# Side-chain swaps in a nanobody against a peptidoglycan binding-like domain

The target is a peptidoglycan binding-like domain-containing protein from Campylobacterales, or possibly one domain of it: MKQREAKVSFQALSMGESGTMVYIVQKILNTIGYELKEDGIFSFKTQKAVKEFQETKDTLLVDGIVGYKTMKAIDEMSSISQIDK

The starting nanobody is: QVQLVESGGGSVQAGGSLRLSCAASGQLADFENIGWFRQAPGKEREGVAALLGDKKRPYYADSVKGRFTVSLDNAKNTVYLQMNSLKPEDTALYYCAASRRFTIRVLPLEVYDYWGQGTQVTVSA

Predicted structure:
Amino acid sequence: MKQREAKVSFQALSMGESGTMVYIVQKILNTIGYELKEDGIFSFKTQKAVKEFQETKDTLLVDGIVGYKTMKAIDEMSSISQIDK
Amino acid sequence: QVQLVESGGGSVQAGGSLRLSCAASGQLADFENIGWFRQAPGKEREGVAALLGDKKRPYYADSVKGRFTVSLDNAKNTVYLQMNSLKPEDTALYYCAASRRFTIRVLPLEVYDYWGQGTQVTVSA
């Protein structure tokens, strides 16, 4: 049997992961009012923030995972939160 | 320009109920945050309750949880604050406010760009 074909369009981020993309997500979430440590560690506090954000949007699953749709929505709301000047 | 007009204030004895209304000239669905604030004489204005995002997720100040309910009627383009079990410390001028900016911190007043004139609520012992 041949190995499964892999498709990668966006690498999801979830609890237990760490790195630059987690750090970036934390920074963006903080622009919309969260108070996360920007340590690049996807901890329970980061997961809770993601779940809380997902609960505000009709189109998102509340799973605490930053997939493409969640990342796009966070980025869009961050842009709106910067409209004060 | 969006105009917000509050109504439904009045005098009531402790333990009573009032329902405040806030009518808007623009579509409330276009706002990311819609909230109720209050200011007692000599005190700073404070957040009471708010609705956030597409789902209009409600948030409440600790001092009013379980007693106040915020809701939105899209058909009437009106947001309500149902106030039950009123206490003298709820006496204040109550304001409706709205913002197009998204923030999970919906009770701080600095997020809100549009404000009504206020409606007085007086709760006597």

The site includes target Ile32 to Glu35 and target Phe53 to Asp58, each running from helix into loop, along with helical target Met77 and Ile80. The nanobody's CDR3 loop meets the first stretch, and CDR2 lies along the second.

Target residues are always marked as such, and all others are the nanobody's, numbered sequentially. All structures and binding outcomes are computational estimates, and none has been measured.

## 1. Leu52Phe

Problem: How does Leu52Phe, an aromatic swap in CDR2, fare?

Solution: The mutant is predicted to bind more weakly. Leu52 rests against target Thr56, and with phenylalanine the complex cannot be modelled reliably. The ring may be too bulky here. The starting sequence remains the working design.

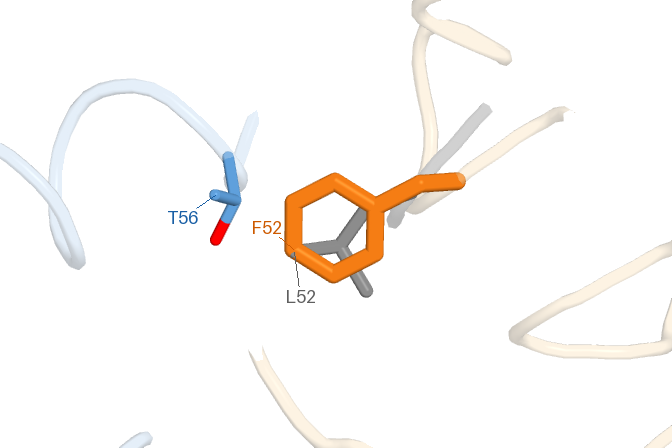
Leu52Phe beside target Thr56, with the old side chain gray, the new one orange and target residues blue. Here and below, any dashes link polar atoms that lie close in one sampled model; only those that persist from model to model count as bonds in the text.

## 2. Thr103Asn

Problem: What does Thr103Asn do in CDR3?

Solution: Predicted binding is much stronger, and this becomes the working design. Threonine hydrogen-bonds to the backbone of target Ile32, whereas asparagine only grazes target Ile32 and Gly33. Elsewhere, Glu32 in CDR1 gains contact with target Met77, and Arg101 with target Ile80. The loops may settle in a way that outweighs the lost hydrogen bond.

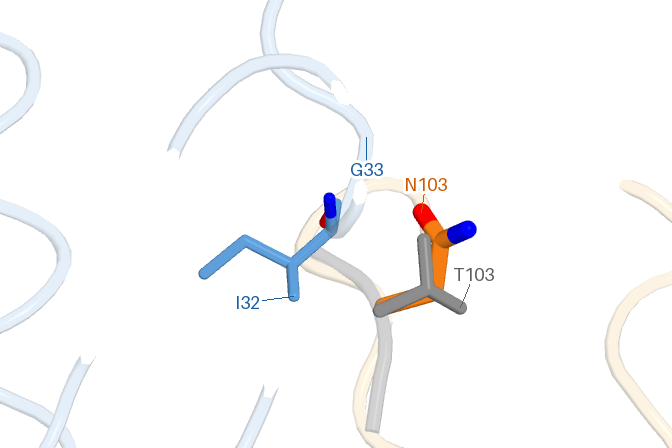
Thr103Asn with target Ile32 and Gly33.

## 3. Phe102Pro and Asn103Gly

Problem: What if CDR3 takes Phe102Pro and Asn103Gly together?

Solution: The mutant is predicted to bind far more weakly, and its placement is uncertain. Phe102 nestles among target Ile32, Phe53, Thr56, Lys57 and Met77, a largely nonpolar patch, while Asn103 makes little contact. Losing the ring is plausibly costly, but both swaps also alter backbone flexibility, so neither can be singled out.

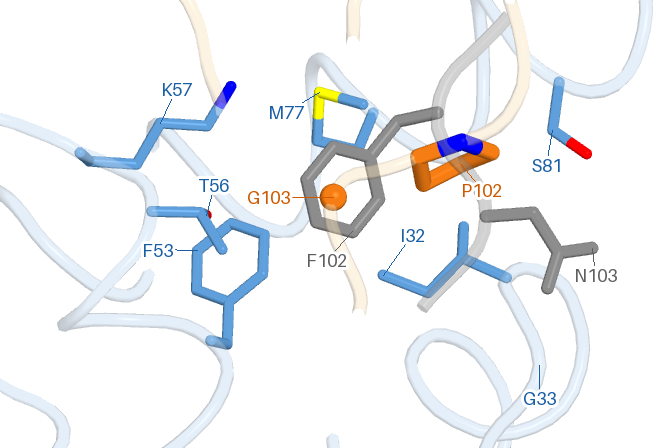
Phe102Pro and Asn103Gly with target residues including Ile32, Phe53, Thr56 and Met77.

## 4. Asp54Arg and Lys55Ser

Problem: How does CDR2 respond to Asp54Arg with Lys55Ser?

Solution: Predicted binding is much weaker. Both original residues form backbone hydrogen bonds with target Thr56 and lie against target Lys57 and Asp58. Arginine would remove the like-charge pairing with target Asp58, yet no dependable complex emerges. Either swap may disturb the loop shape behind those bonds.

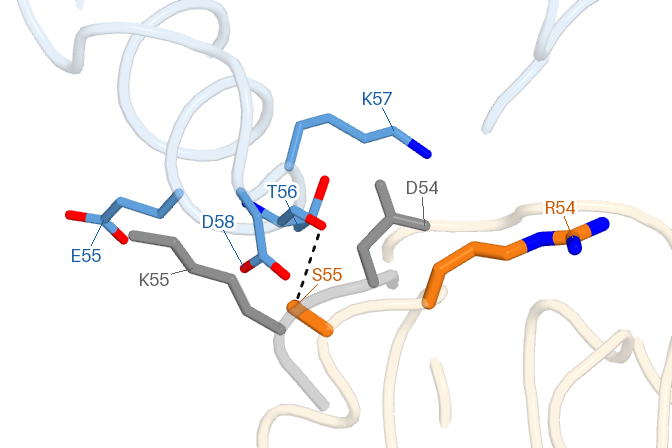
Asp54Arg and Lys55Ser with target Glu55, Thr56, Lys57 and Asp58.

## 5. Tyr59Arg and Arg100Glu

Problem: What comes of pairing Tyr59Arg in CDR2 with Arg100Glu in CDR3?

Solution: This mutant is predicted to bind more weakly. Position 59 trades a faint contact with target Thr56 for one with target Glu52, and position 100 skims target Ile80 either way. These marginal contacts do not explain the decline.

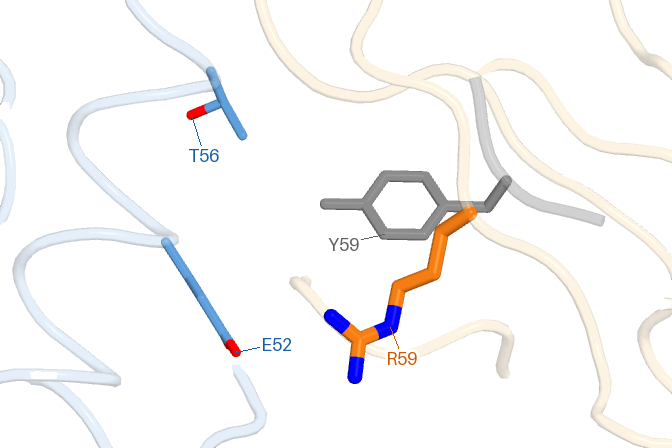
Tyr59Arg with target Glu52 and Thr56.

## 6. Arg100Tyr

Problem: What is the effect of Arg100Tyr in CDR3?

Solution: Predicted binding is about the same, and the working design stays. Both side chains only brush target Ile80, which suggests that this peripheral position does not need a positive charge.

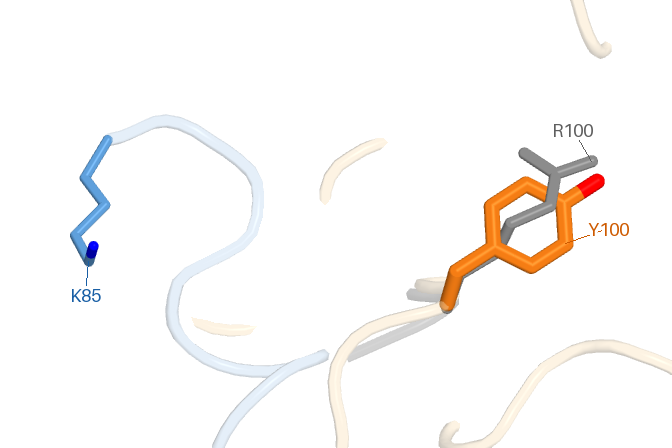
Arg100Tyr with target Lys85.

## 7. Leu52Gly

Problem: What happens when Leu52Gly removes a CDR2 side chain?

Solution: Predicted binding becomes far weaker, with no trustworthy docked arrangement. Glycine cannot reproduce leucine's contact with target Thr56, and it may also loosen the loop.

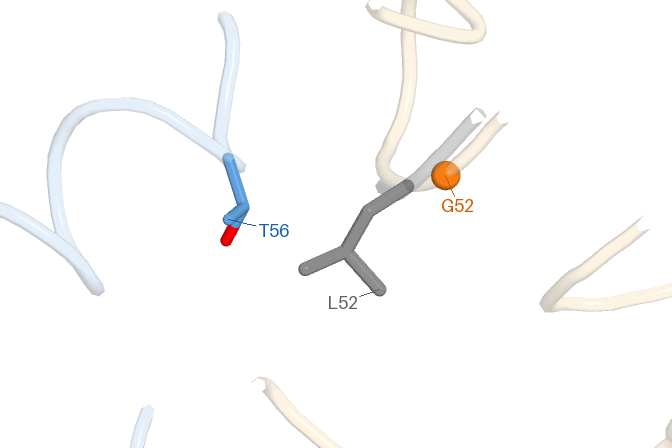
Leu52Gly with target Thr56.

## 8. Asn103Pro

Problem: How does Asn103Pro play out in CDR3?

Solution: The mutant is predicted to bind much more weakly and cannot be placed with confidence. Asn103 hardly meets target Ile32 and Gly33, so the cause may lie in the backbone, where proline restricts rotation and removes an amide hydrogen.

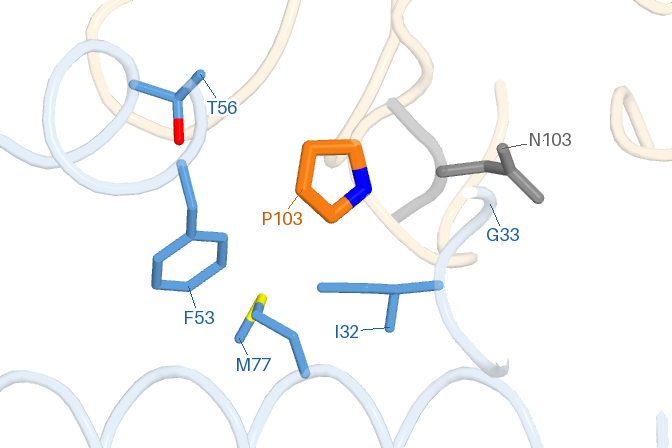
Asn103Pro laid onto the earlier design's pose, with target Ile32, Gly33, Phe53, Thr56 and Met77.

## 9. Tyr59Val and Phe102Leu

Problem: What if Tyr59Val in CDR2 and Phe102Leu in CDR3 replace rings with aliphatic groups?

Solution: Predicted binding is far weaker. Leu102 still reaches target Phe53, Thr56 and Met77, but loses target Ile32 and Lys57 and a backbone hydrogen bond to target Ser81. Val59 gives up a light touch on target Thr56. Although Asn103 now leans on target Ile32, Lys55 loses its backbone bond to target Thr56 and its packing against target Thr56 and Lys57. Leucine may fill the patch less well, though the swaps' effects cannot be separated.

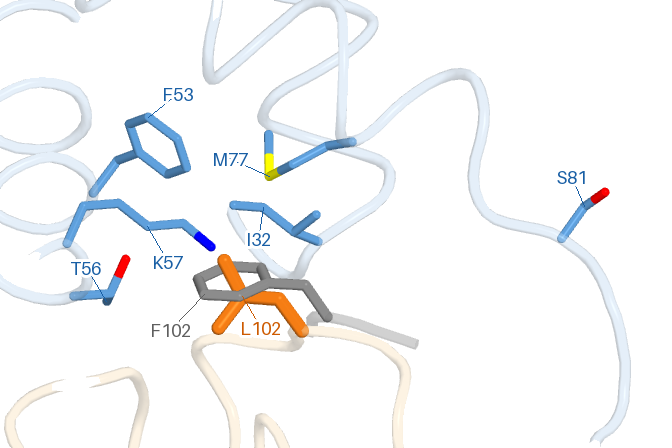
Phe102Leu with target Ile32, Phe53, Thr56, Lys57, Met77 and Ser81.

## 10. Arg101Leu

Problem: Where does Arg101Leu in CDR3 lead?

Solution: It leads to weaker predicted binding. Arginine lies against target Ile80 and Ser81, while leucine keeps only the former, and Glu32 loses its contact with target Met77. Arginine's longer reach may help seat this edge of the interface.

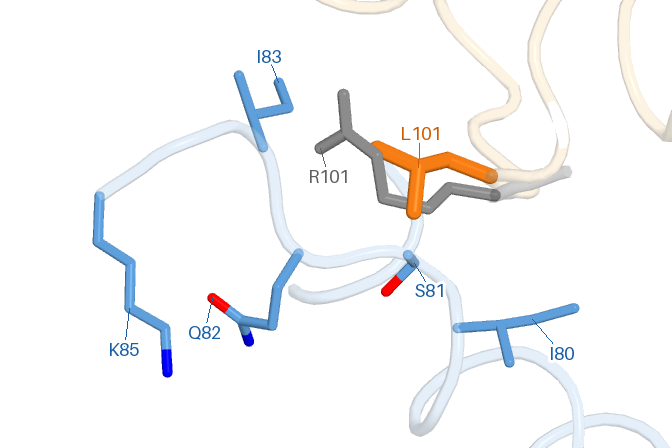
Arg101Leu with target residues including Ile80 and Ser81.

## 11. Arg57Val and Arg100Tyr

Problem: What follows from Arg57Val in CDR2 plus Arg100Tyr in CDR3?

Solution: The mutant is predicted to bind more tightly, and both swaps enter the working design. Position 57 exchanges a salt bridge with target Glu55 for packing against target Thr56, while Tyr100 only skims target Ile80. Since Arg100Tyr alone changes little, valine is the likelier cause. An exposed salt bridge often contributes less than a snug nonpolar contact.

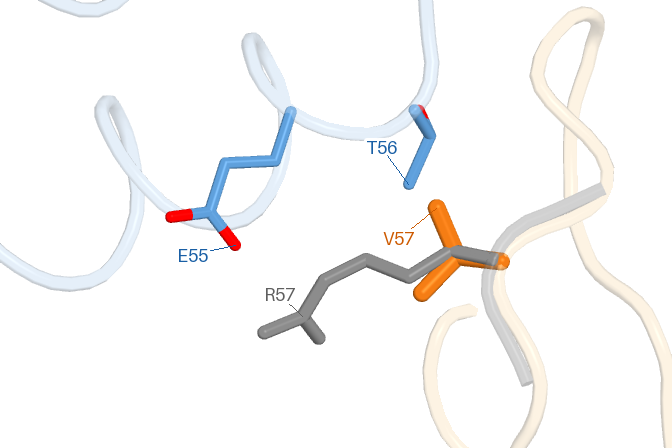
Arg57Val with target Glu55 and Thr56.

## 12. Arg105Lys

Problem: How does Arg105Lys in CDR3 compare with the working design?

Solution: Predicted binding is essentially unchanged, and arginine is kept. Arginine touches target Gly33 and hydrogen-bonds to its backbone, whereas lysine forms a salt bridge with target Glu35. One polar interaction appears to offset the other.

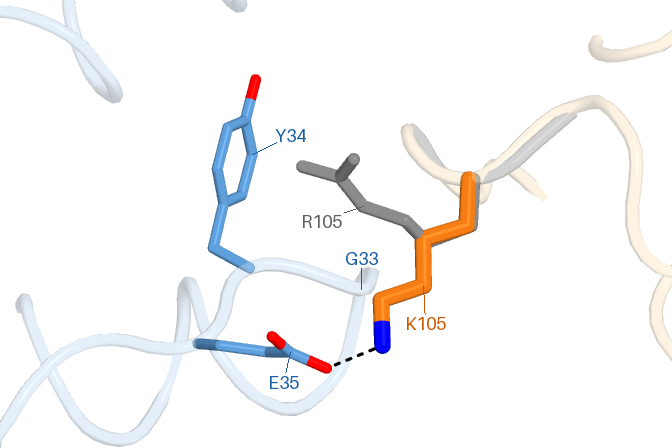
Arg105Lys with target Gly33, Tyr34 and Glu35.

## 13. Phe102Ile

Problem: What does Phe102Ile do in CDR3?

Solution: Predicted binding is much weaker, and no reliable complex results. Phenylalanine spans target Ile32, Phe53, Thr56, Lys57 and Met77. Isoleucine is also hydrophobic, so this lone swap suggests that the ring's size and flat shape matter.

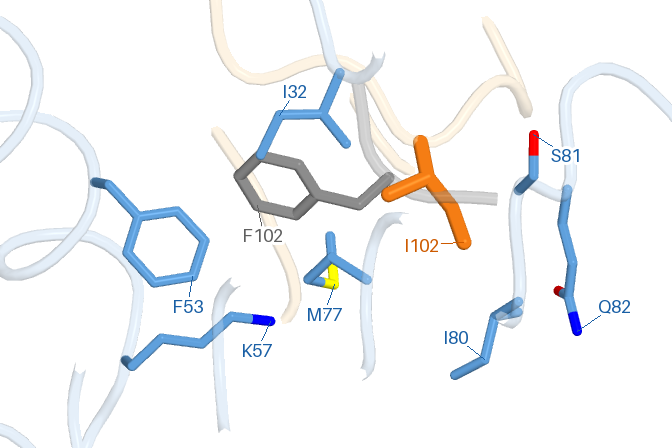
Phe102Ile with target residues including Ile32, Phe53, Lys57 and Met77.

## 14. Asp54Pro

Problem: What happens with Asp54Pro in CDR2?

Solution: The mutant is predicted to bind far more weakly, its position on the target unresolved. Asp54 makes a backbone hydrogen bond with target Thr56, and proline may be unable to support the necessary loop shape.

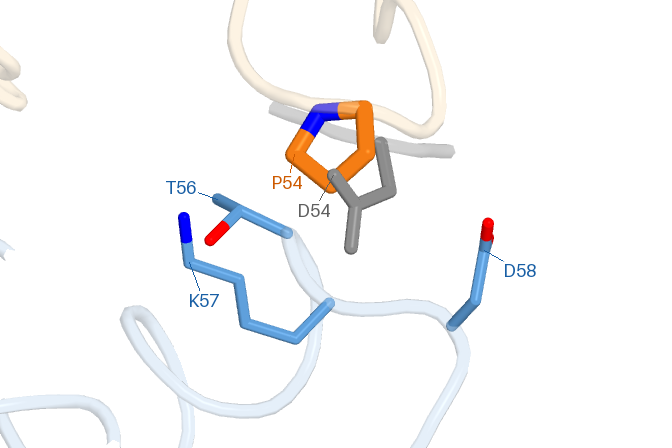
Asp54Pro with target Thr56, Lys57 and Asp58.

## 15. Asp54Phe

Problem: How does Asp54Phe fare at the same position?

Solution: Predicted binding is again far weaker, with no convincing fit. Phenylalanine keeps an ordinary backbone, so the side chain seems to matter too. A large nonpolar ring probably sits poorly beside the charged target Lys57 and Asp58.

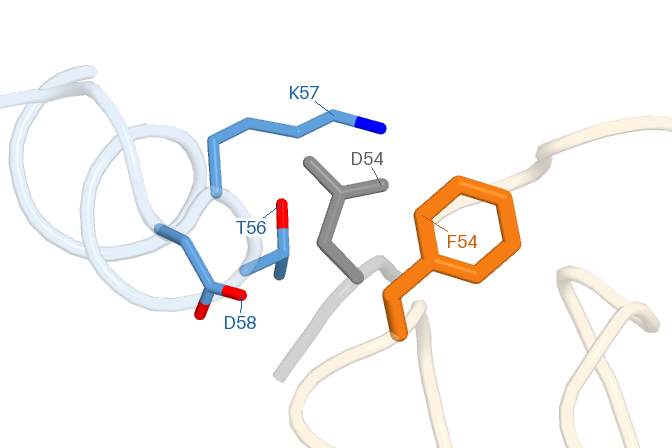
Asp54Phe with target Thr56, Lys57 and Asp58.

## 16. Leu52His

Problem: What results from Leu52His in CDR2?

Solution: This mutant is predicted to bind much more weakly, and its contacts cannot be assigned reliably. With phenylalanine and glycine also disfavored, the space beside target Thr56 appears to suit a medium-sized aliphatic side chain.

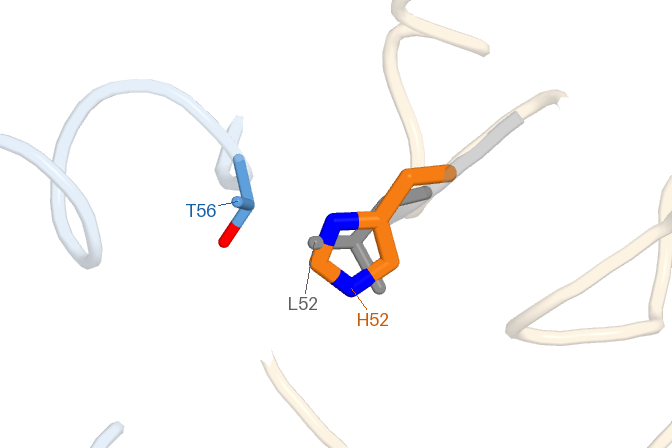
Leu52His with target Thr56.

## 17. Ile104Ala

Problem: What if Ile104Ala shortens a CDR3 side chain?

Solution: Predicted binding is stronger, and the swap joins the working design. Alanine keeps the backbone hydrogen bond with target Ile32 and the contacts with target Gly33 and Tyr34, while Phe102 now also reaches target Tyr34. Less bulk may let the neighboring ring settle closer.

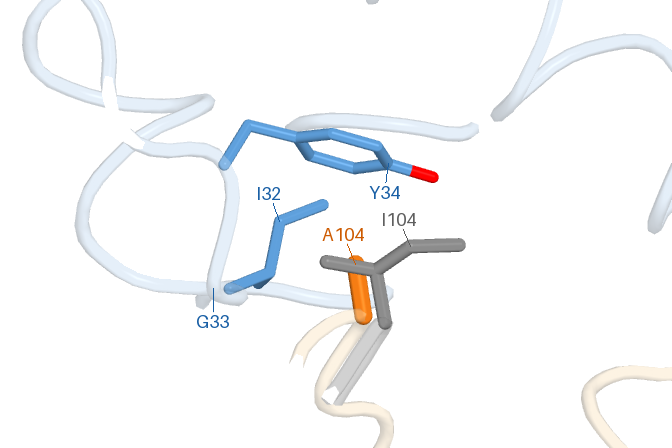
Ile104Ala with target Ile32, Gly33 and Tyr34.

## 18. Asp54Trp and Arg105Lys

Problem: How do Asp54Trp in CDR2 and Arg105Lys in CDR3 fare together?

Solution: Predicted binding is far weaker, and the complex is too uncertain to interpret. In the working design, Asp54 now forms a salt bridge with target Lys57, and Arg105 another with target Glu35. Because Arg105Lys is neutral in an earlier design, the bulky tryptophan is the likelier cause.

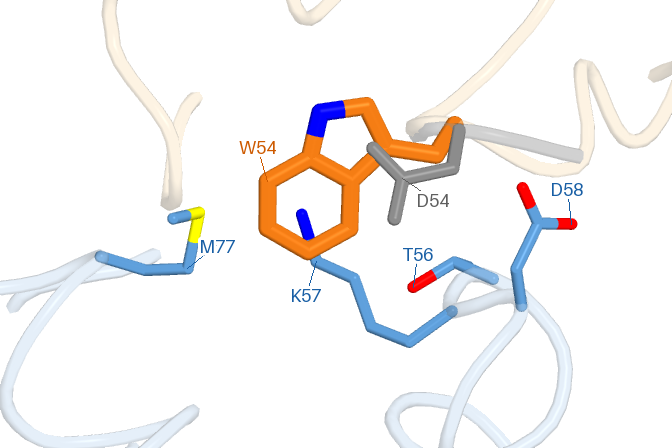
Asp54Trp laid onto the earlier design's pose, with target Thr56, Lys57, Asp58 and Met77.

## The design and its interface

The best design carries Arg57Val, Arg100Tyr, Thr103Asn and Ile104Ala. Its interface is confidently modelled, and it is predicted to bind far more tightly than the start.

Its sequence is: QVQLVESGGGSVQAGGSLRLSCAASGQLADFENIGWFRQAPGKEREGVAALLGDKKVPYYADSVKGRFTVSLDNAKNTVYLQMNSLKPEDTALYYCAASYRFNARVLPLEVYDYWGQGTQVTVSA

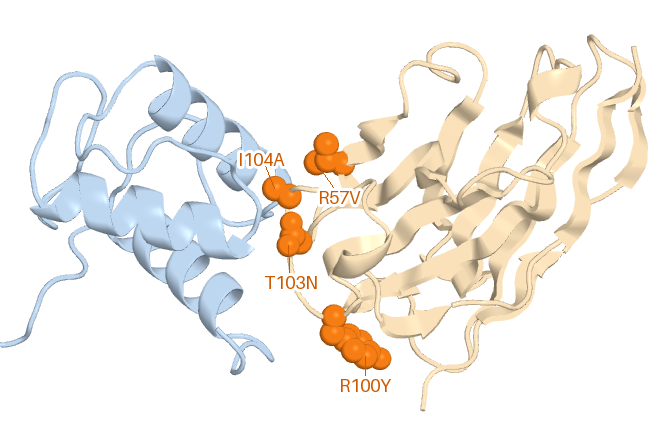
The whole final complex, with the target pale blue, the nanobody pale orange and side chains that differ from the start as orange spheres.

In CDR3, the predictions favor phenylalanine at 102, set among target Ile32, Tyr34, Phe53 and Met77. Beside it they prefer asparagine at 103 and a small alanine at 104, whose backbone bonds to target Ile32. Arginine outperforms leucine at 101, either arginine or lysine serves at 105 near target Glu35, and position 100 accepts arginine or tyrosine.

In CDR2, they favor aliphatic Leu52 and Val57 against target Thr56, with Asp54 and Lys55 supplying backbone hydrogen bonds to it. Acidic Asp54 and CDR1's Glu32 pair with target Lys57.

They argue against proline at 54 or 103, aromatic bulk at 54, rings or glycine at 52, and aliphatic replacements for Phe102.